# Side-chain replacements in a minibinder against a Moraxella lacunata periplasmic protein

The target was a periplasmic protein from Moraxella lacunata, possibly a single domain of it.

Target sequence: MKALIIIAFFMLLPNTSFAYENPDQKATCYLFKNNKLQKKSACLMQTGGGAGGMYAILTFNNKKYHFETETMTGNYEITYYPNNNLNKPTSVAPYYRDQKTLKILTQKESESRENLLACRKTKDSTLDFCYRSY

Starting minibinder: MFIFDIIIEILKILVKKDPKEFLEVYQEANELIKILEEKYAKEPDGKEKIKELQEYQRQIDQLFMEGMMRNPFKIFKQ

Co-folded model of the target and the binder:
């Protein structure tokens, strides 16, 4: 009886949007405040995705920085989940910094360079986070 | 599935040479994968096909991410 109920209950669950996981990667994470580097260290990067989007979760200083990029509307919006709380989605704007100088790059500058930090910033600047995988 | 092997090779060319066309083909591939996953989810022997589709999804997503690092603002503006 309980096994049949469990099976029927799982059949009623919605499909998750993420169908694959990549192997864990080492990365370097950077936290900024007021455009000044606050912390830089090695971090763990977990990525995966599905037909509707992709995720990246950076574990940095024992805290998870969870980002999702949606891929089906043509806008490619990026969502951040503070404290890894999936009930509190917050929009972030992507931008780039030079890997060596950490200077913020314009769109034109970022198009011509290969050694970039991928950066995400909330509108109110409560999060300003960059990373690079090896 | 043979059609996705062709799509992936086209995306490999486009990711460097034509990001507007890349995004168009990428979106069509995403929609096709979703349709086929839904189809095979209804079939008793569909799980192997779904796993194959998931691997194709991973490969095209990897190419999309490469395009973001090479042409970061153009992808979001196209």
């Amino acid at each position: 009886m309980k096994a049949l109920i469990i099976i029927a209950f799982f059949m009623l669950l919605p499909n998750t949007s993420f169908a694959y996981e990549n192997p864990d990667q080492k990365a370097t994470c950077y936290l900024f405040k007021n455009n000044k580097l606050q912390k830089k260290s090695a971090c763990l990067m977990q990525t995966g995705g599905g037909a509707g989007g992709m995720y990246a979760i950076l574990t940095f200083n024992n805290k998870k920085y969870h980002f999702e990029t949606e891929t089906m509307t043509g806008n490619y919006e990026i969502t951040y989940y503070p404290n890894n709380n999936l009930n509190k989605p917050t929009s972030v704007a992507p931008y780039y910094r030079d890997q060596k100088t950490l200077k913020i790059l314009t769109q034109k500058e970022s198009e011509s360079r290969e050694n970039l930090l991928a950066c995400r910033k909330t509108k109110d600047s409560t999060l300003d986070f960059c990373y690079r995988s090896y | 599935m043979f059609i996705f092997d062709i799509i992936i090779e086209i995306l490999k060319i486009l990711v460097k040479k034509d990001p507007k066309e890349f995004l168009e083909v990428y979106q069509e591939a995403n929609e096709l994968i979703k349709i086929l996953e839904e189809k095979y989810a209804k079939e008793p022997d569909g799980k192997e096909k779904i796993k194959e589709l998931q691997e194709y999804q991973r490969q095209i997503d990897q190419l999309f991410m490469e395009g973001m690092m090479r042409n970061p603002f153009k992808i979001f503006k196209q």

All structures and binding effects described here were computed rather than measured.

## M to V at position 65, F to Q at position 73

Predicted binding was essentially unchanged, and the starting sequence remained the working design. In the binder's third helix, V65 rested against target M54 as methionine had. In the following loop, Q73 packed against target Q107, which phenylalanine had only grazed.

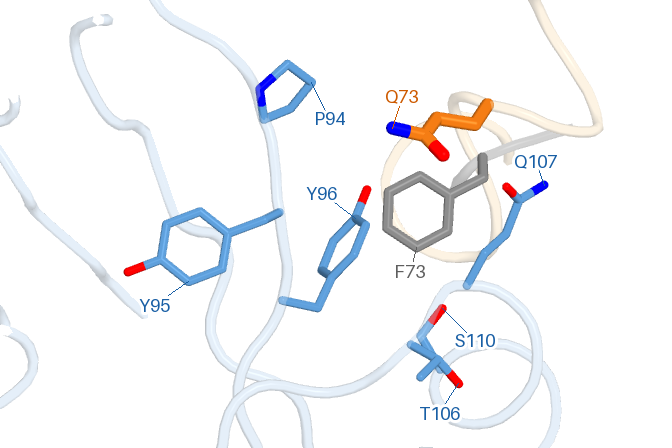
F to Q at position 73 near target Y96, T106 and Q107, with the old side chain gray, the new one orange and target residues blue. Here and below, any dashes link polar atoms that lie close in one sampled model; the description keeps to bonds found in a majority of the models.

## E to M at position 31, R to K at position 58

This mutant was expected to be a weaker binder and was dropped. M31, in the binder's second helix, made fuller contact with target M72. In the third helix, K58 kept target Y20 but lost N22, perhaps because lysine lacks arginine's reach and broad tip.

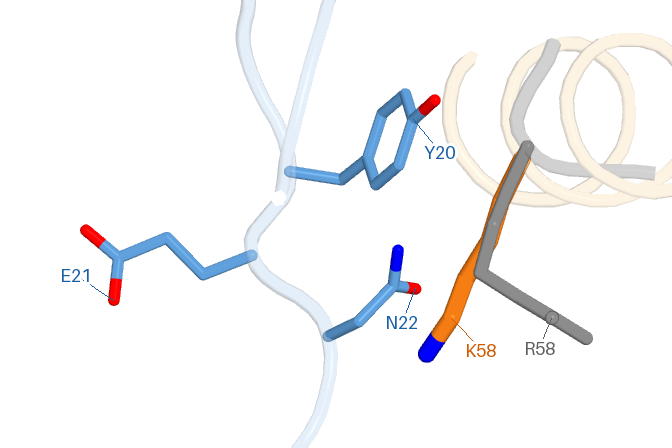
R to K at position 58, with target Y20, E21 and N22.

## N to E at position 30, M to N at position 69

The pair was predicted to be tolerated but was not adopted. From the second helix, E30 kept target M72, reached A51 and hydrogen-bonded to T71 and the G52 backbone. N69, in the third helix, gave up methionine's packing on target Y96. Gains and losses may have canceled.

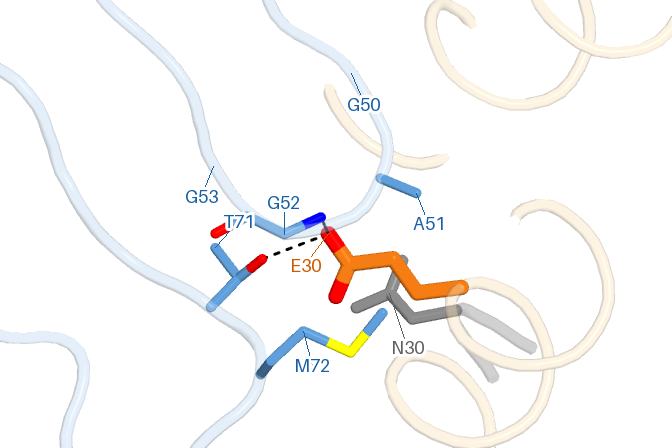
N to E at position 30, with target A51, G52, T71 and M72.

## N to T at position 30, R to M at position 58

The modelled interaction got weaker, so neither replacement was kept. T30 touched target A51 as well as M72, while M58, like lysine, held Y20 without N22. The binder also shifted and gained contacts elsewhere, making the cause hard to place.

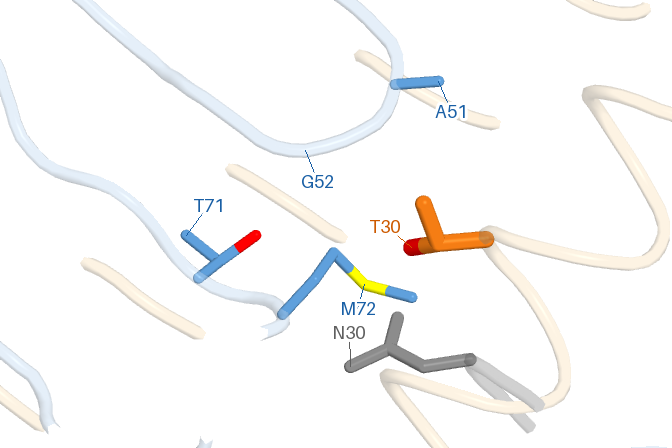
N to T at position 30, with target A51, T71 and M72.

## E to K at position 31, M to H at position 65

Predicted binding stayed about level, and the working design stood. Position 31 only brushed target M72 with either charge. H65 lost the contact with target M54, suggesting that this contact contributed little.

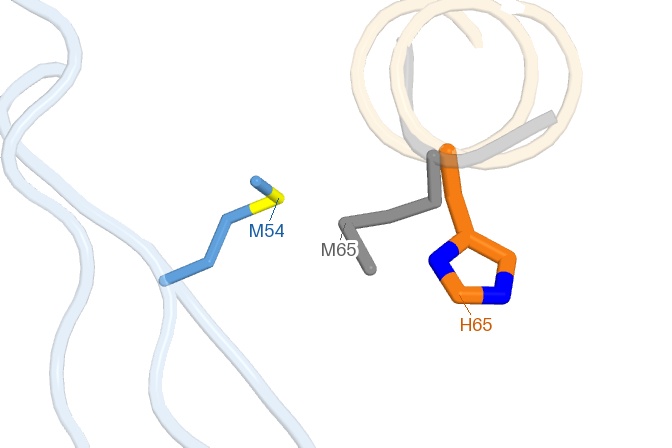
M to H at position 65, with target M54.

## Y to F at position 26, N to Y at position 30

These second-helix replacements were computed to be unfavorable and were discarded. F26 kept target T71 and added Y76. Y30 spread from target M72 onto G52 and T71, hydrogen-bonding to the latter. Binder Q57 lost target G50, but the mostly richer contacts did not readily explain the decline.

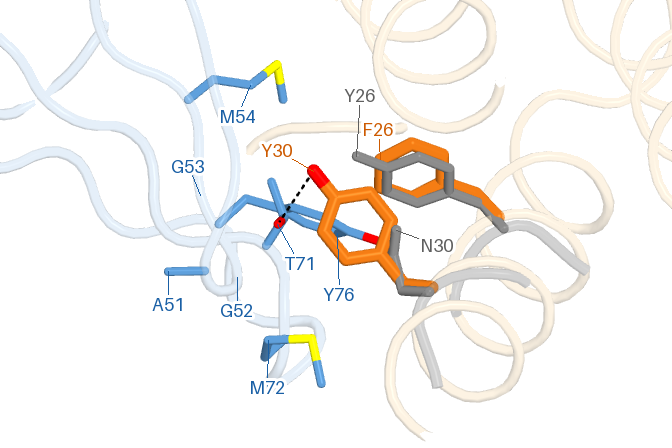
Y to F at position 26 and N to Y at position 30, with target G52, T71, M72 and Y76.

## R to W at position 58, M to Q at position 65

Predicted binding was reduced, and the mutant was set aside. It could not be placed reliably on the target, so its contacts were unknown. Tryptophan may have been too bulky where arginine's flexible chain had lain against target Y20 and N22.

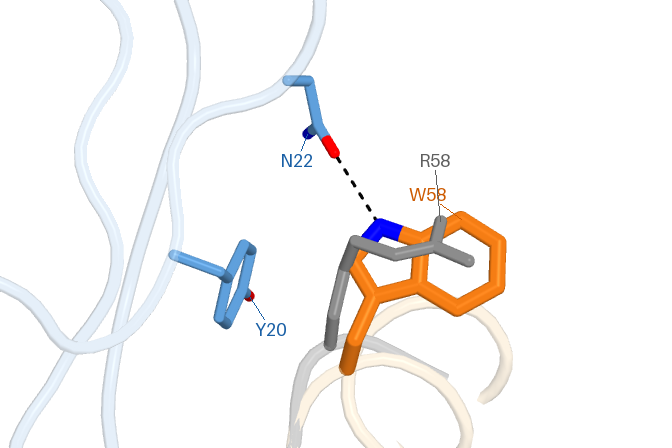
R to W at position 58, with target Y20 and N22.

## Y to N at position 26, D to F at position 61

This mutant was expected to be a much weaker binder and was rejected, with no dependable binding geometry. It removed the ring that lay on target T71 and the third-helix carboxylate that hydrogen-bonded to target Y20. Either loss could have mattered.

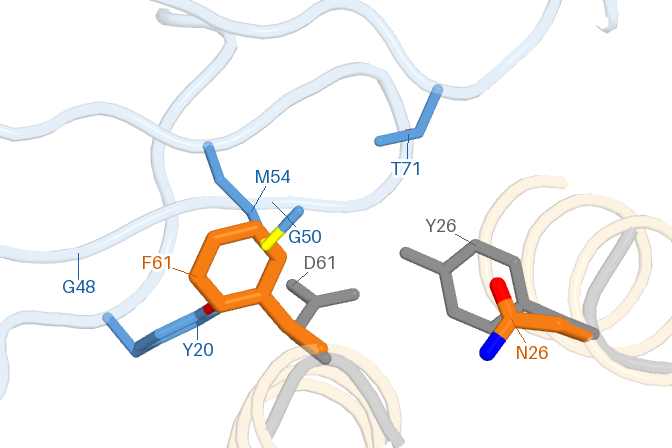
Y to N at position 26 and D to F at position 61, overlaid on the earlier pose with target Y20, M54 and T71.

## Q to L at position 27, N to W at position 30

The combination was predicted to be damaging and was not retained. Its placement was uncertain. Leucine could not reproduce the hydrogen bonds from second-helix Q27 to target Y76 and the T71 backbone, and tryptophan may have crowded the site beside target M72.

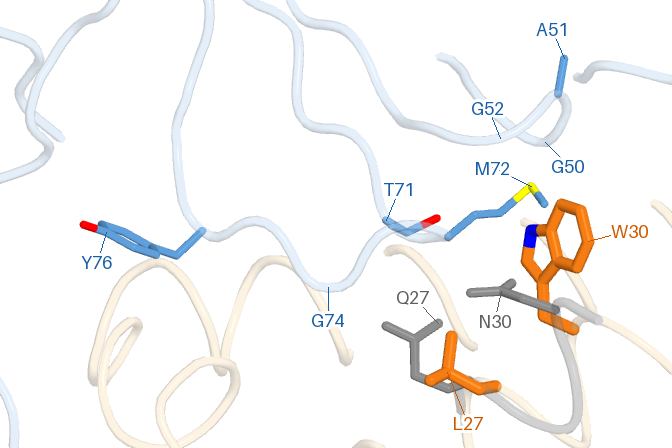
Q to L at position 27 and N to W at position 30, with target T71, M72 and Y76.

## D to Y at position 61, F to L at position 76

The modelled interaction got much weaker, and the mutant, lacking a trustworthy pose, was dropped. A large ring again displaced the small aspartate beside target Y20 and M54. The binder's loop also lost the aromatic ring that had rested against target Y76 and P94.

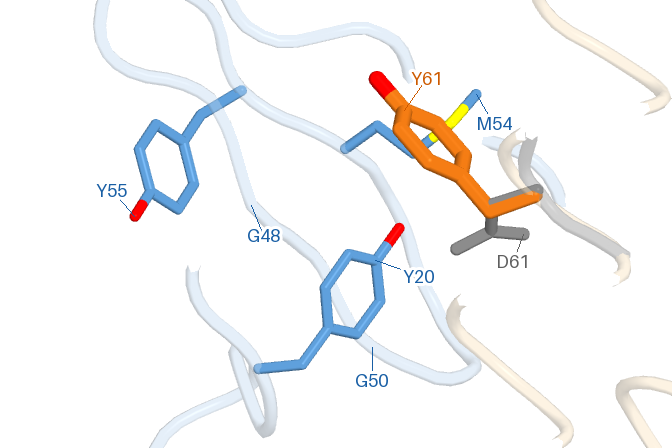
D to Y at position 61, overlaid on the earlier pose with target Y20 and M54.

## R to I at position 58, F to Y at position 76

Predicted binding was sharply reduced, leaving the working design in place. No reliable arrangement emerged. Branched isoleucine may have fitted poorly against target Y20, or the added hydroxyl may have disturbed the packing near target P94.

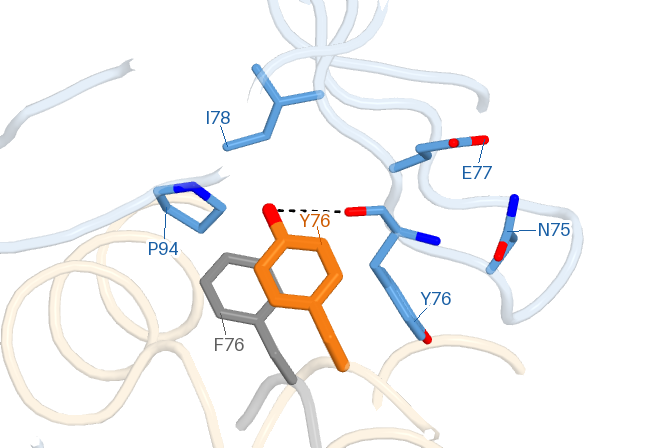
F to Y at binder position 76, with target Y76, I78 and P94.

## L to V at position 23, M to E at position 68

This mutant was expected to be a stronger binder and became the working design. V23, in the second helix, kept leucine's contact with target Y76. In the third helix, M68 had scarcely reached target Y96 and R120, whereas E68 packed against and hydrogen-bonded to Y96 and formed a salt bridge with R120. That charge pairing plausibly drove the gain, although it was never tested alone. Binder M69, F73 and F76 also picked up target L116, T106 and I78, respectively.

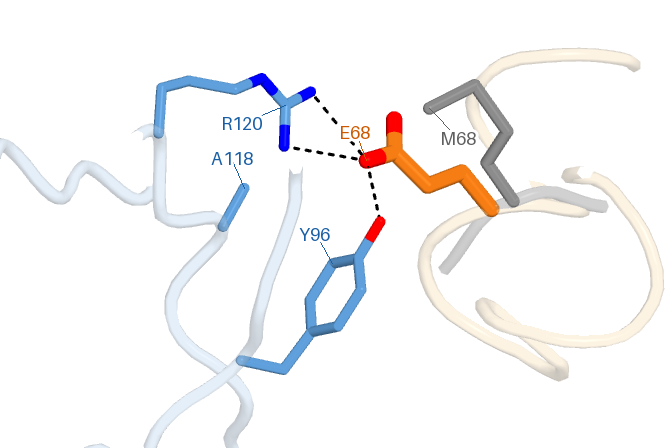
M to E at position 68, with target Y96, A118 and R120.

## Q to S at position 57, D to G at position 61

The pair was computed to be unfavorable and was discarded. Third-helix Q57 had packed against target Y20, G50 and A51 and hydrogen-bonded to the A51 backbone, but serine held none of these. G61 lost target Y20 and only skimmed M54. The binder sat differently, consistent with the loss of anchoring side chains.

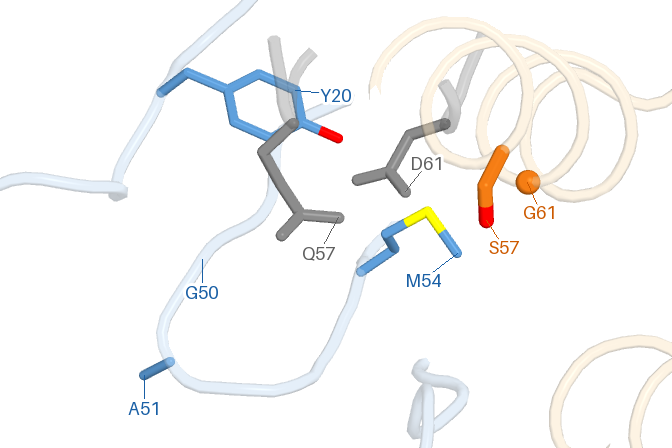
Q to S at position 57 and D to G at position 61, with target Y20, G50, A51 and M54.

## I to T at position 50, F to R at position 73

These replacements were predicted to be strongly damaging and were not kept. Third-helix T50 largely lost isoleucine's nonpolar contact with target F18, although other binder residues gained contacts there. R73 retained target Q107 but lost Y96 and T106. Binder Q27 and N30 also lost hydrogen bonds to the target backbone, so the disruption seemed widespread.

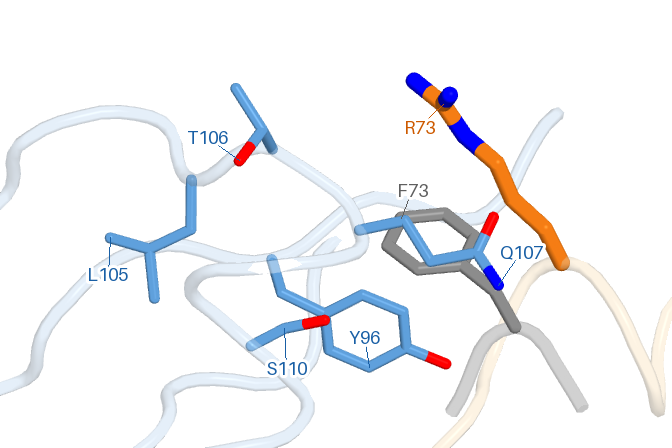
F to R at position 73, with target Y96, T106 and Q107.

## N to L at position 30, F to D at position 76

The modelled interaction got far weaker, the binder shifted, and the mutant was rejected. L30 touched target T71 but lost the hydrogen bond that N30 made to its backbone in the working design. D76 abandoned target Y76, I78 and P94, a largely nonpolar patch that probably suited a carboxylate poorly.

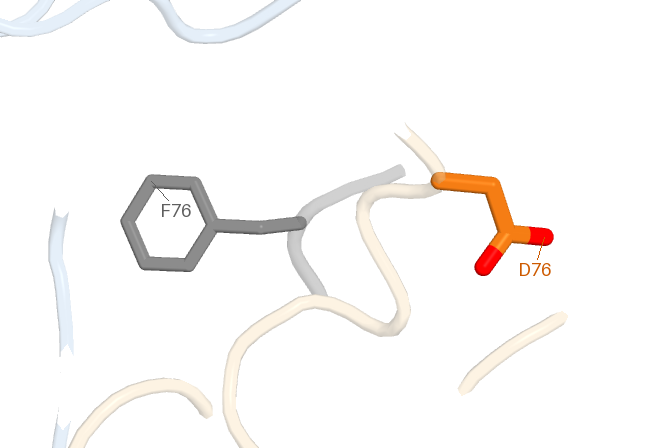
F to D at position 76, with the old binder overlaid on the new pose and no target residue near enough to draw.

## K to R at position 34, F to H at position 73

Predicted binding was improved, and both replacements entered the working design. R34, in the second helix, kept target M72 and added A51. H73 gave up target Y96 and T106 but kept Q107 and hydrogen-bonded to S110. A compact polar ring may have suited those polar neighbors, though the credit could not be divided.

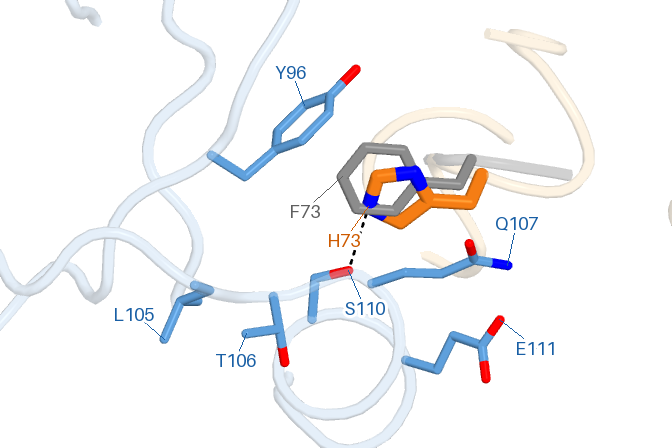
F to H at position 73, with target Y96, Q107 and S110.

## Q to L at position 27, E to K at position 31

Together these were predicted to be advantageous and were carried forward. L27 traded glutamine's hydrogen bonds for packing along target M72, T73 and G74. K31 lay against target M72, where glutamate had made no lasting contact, and the backbone of binder V23 gained a hydrogen bond to target Y76. Both replacements had appeared earlier without benefit, so their partners or the altered background apparently mattered.

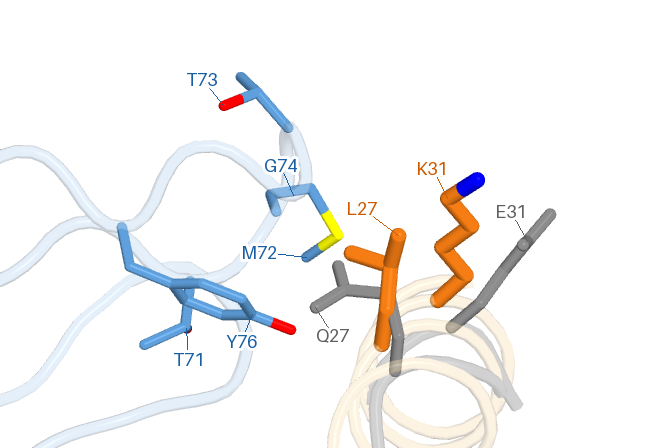
Q to L at position 27 and E to K at position 31, with target M72, T73, G74 and Y76.

## Y to Q at position 26, N to T at position 30

This mutant was expected to be a weaker binder and was not adopted. Q26 replaced ring packing on target T71 and Y76 with hydrogen bonds to them. T30 touched target A51 but lost M72 and the hydrogen bond to the T71 backbone. The new polar contacts apparently did not compensate.

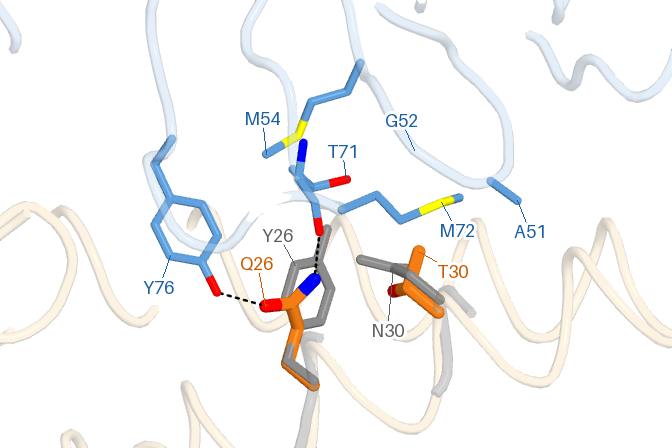
Y to Q at position 26 and N to T at position 30, with target A51, T71, M72 and Y76.

## The final design and what the target favored

The best design carried V23, L27, K31, R34, E68 and H73. It had a confidently modelled interface and was expected to be a much stronger binder than the start.

Final sequence: MFIFDIIIEILKILVKKDPKEFVEVYLEANKLIRILEEKYAKEPDGKEKIKELQEYQRQIDQLFMEGEMRNPHKIFKQ

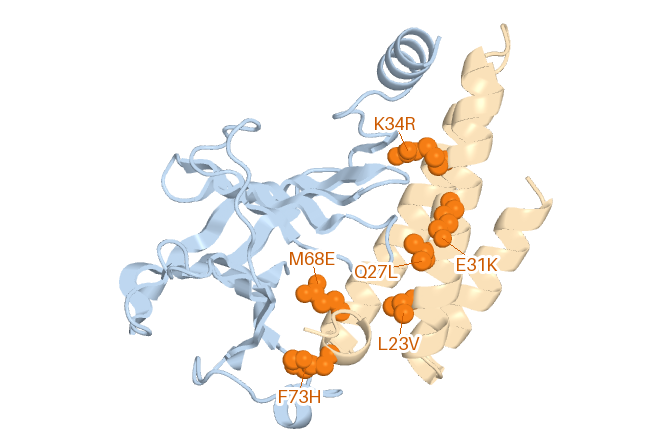
The final complex, with the target pale blue, the binder pale orange and side chains differing from the start as orange spheres.

Because replacements came in pairs, each preference was an inference. On the binder's second helix, the predictions favored Y26 against target T71 and Y76, with the aliphatic portions of L27, K31 and R34 gathered around target M72. Position 30 suited asparagine, which hydrogen-bonded to the target backbone, and tolerated glutamate.

On the third helix, they favored polar Q57 and D61 for hydrogen bonds to target A51 and Y20, arginine at 58 against Y20, and an acid at 68 facing Y96 and R120. Binder F64 packed against target M54 and Y76 but was never varied, while position 65 appeared permissive. In the binder's loop, the favored residues were histidine at 73 beside target S110 and phenylalanine at 76 against Y76, I78 and P94.

The predictions argued against losing the ring at binder position 26, placing threonine, leucine or large rings at 30, or replacing R58. The steepest predicted losses came in mutants with an aromatic residue at 61, any tested substitute for F76, or T50 combined with R73.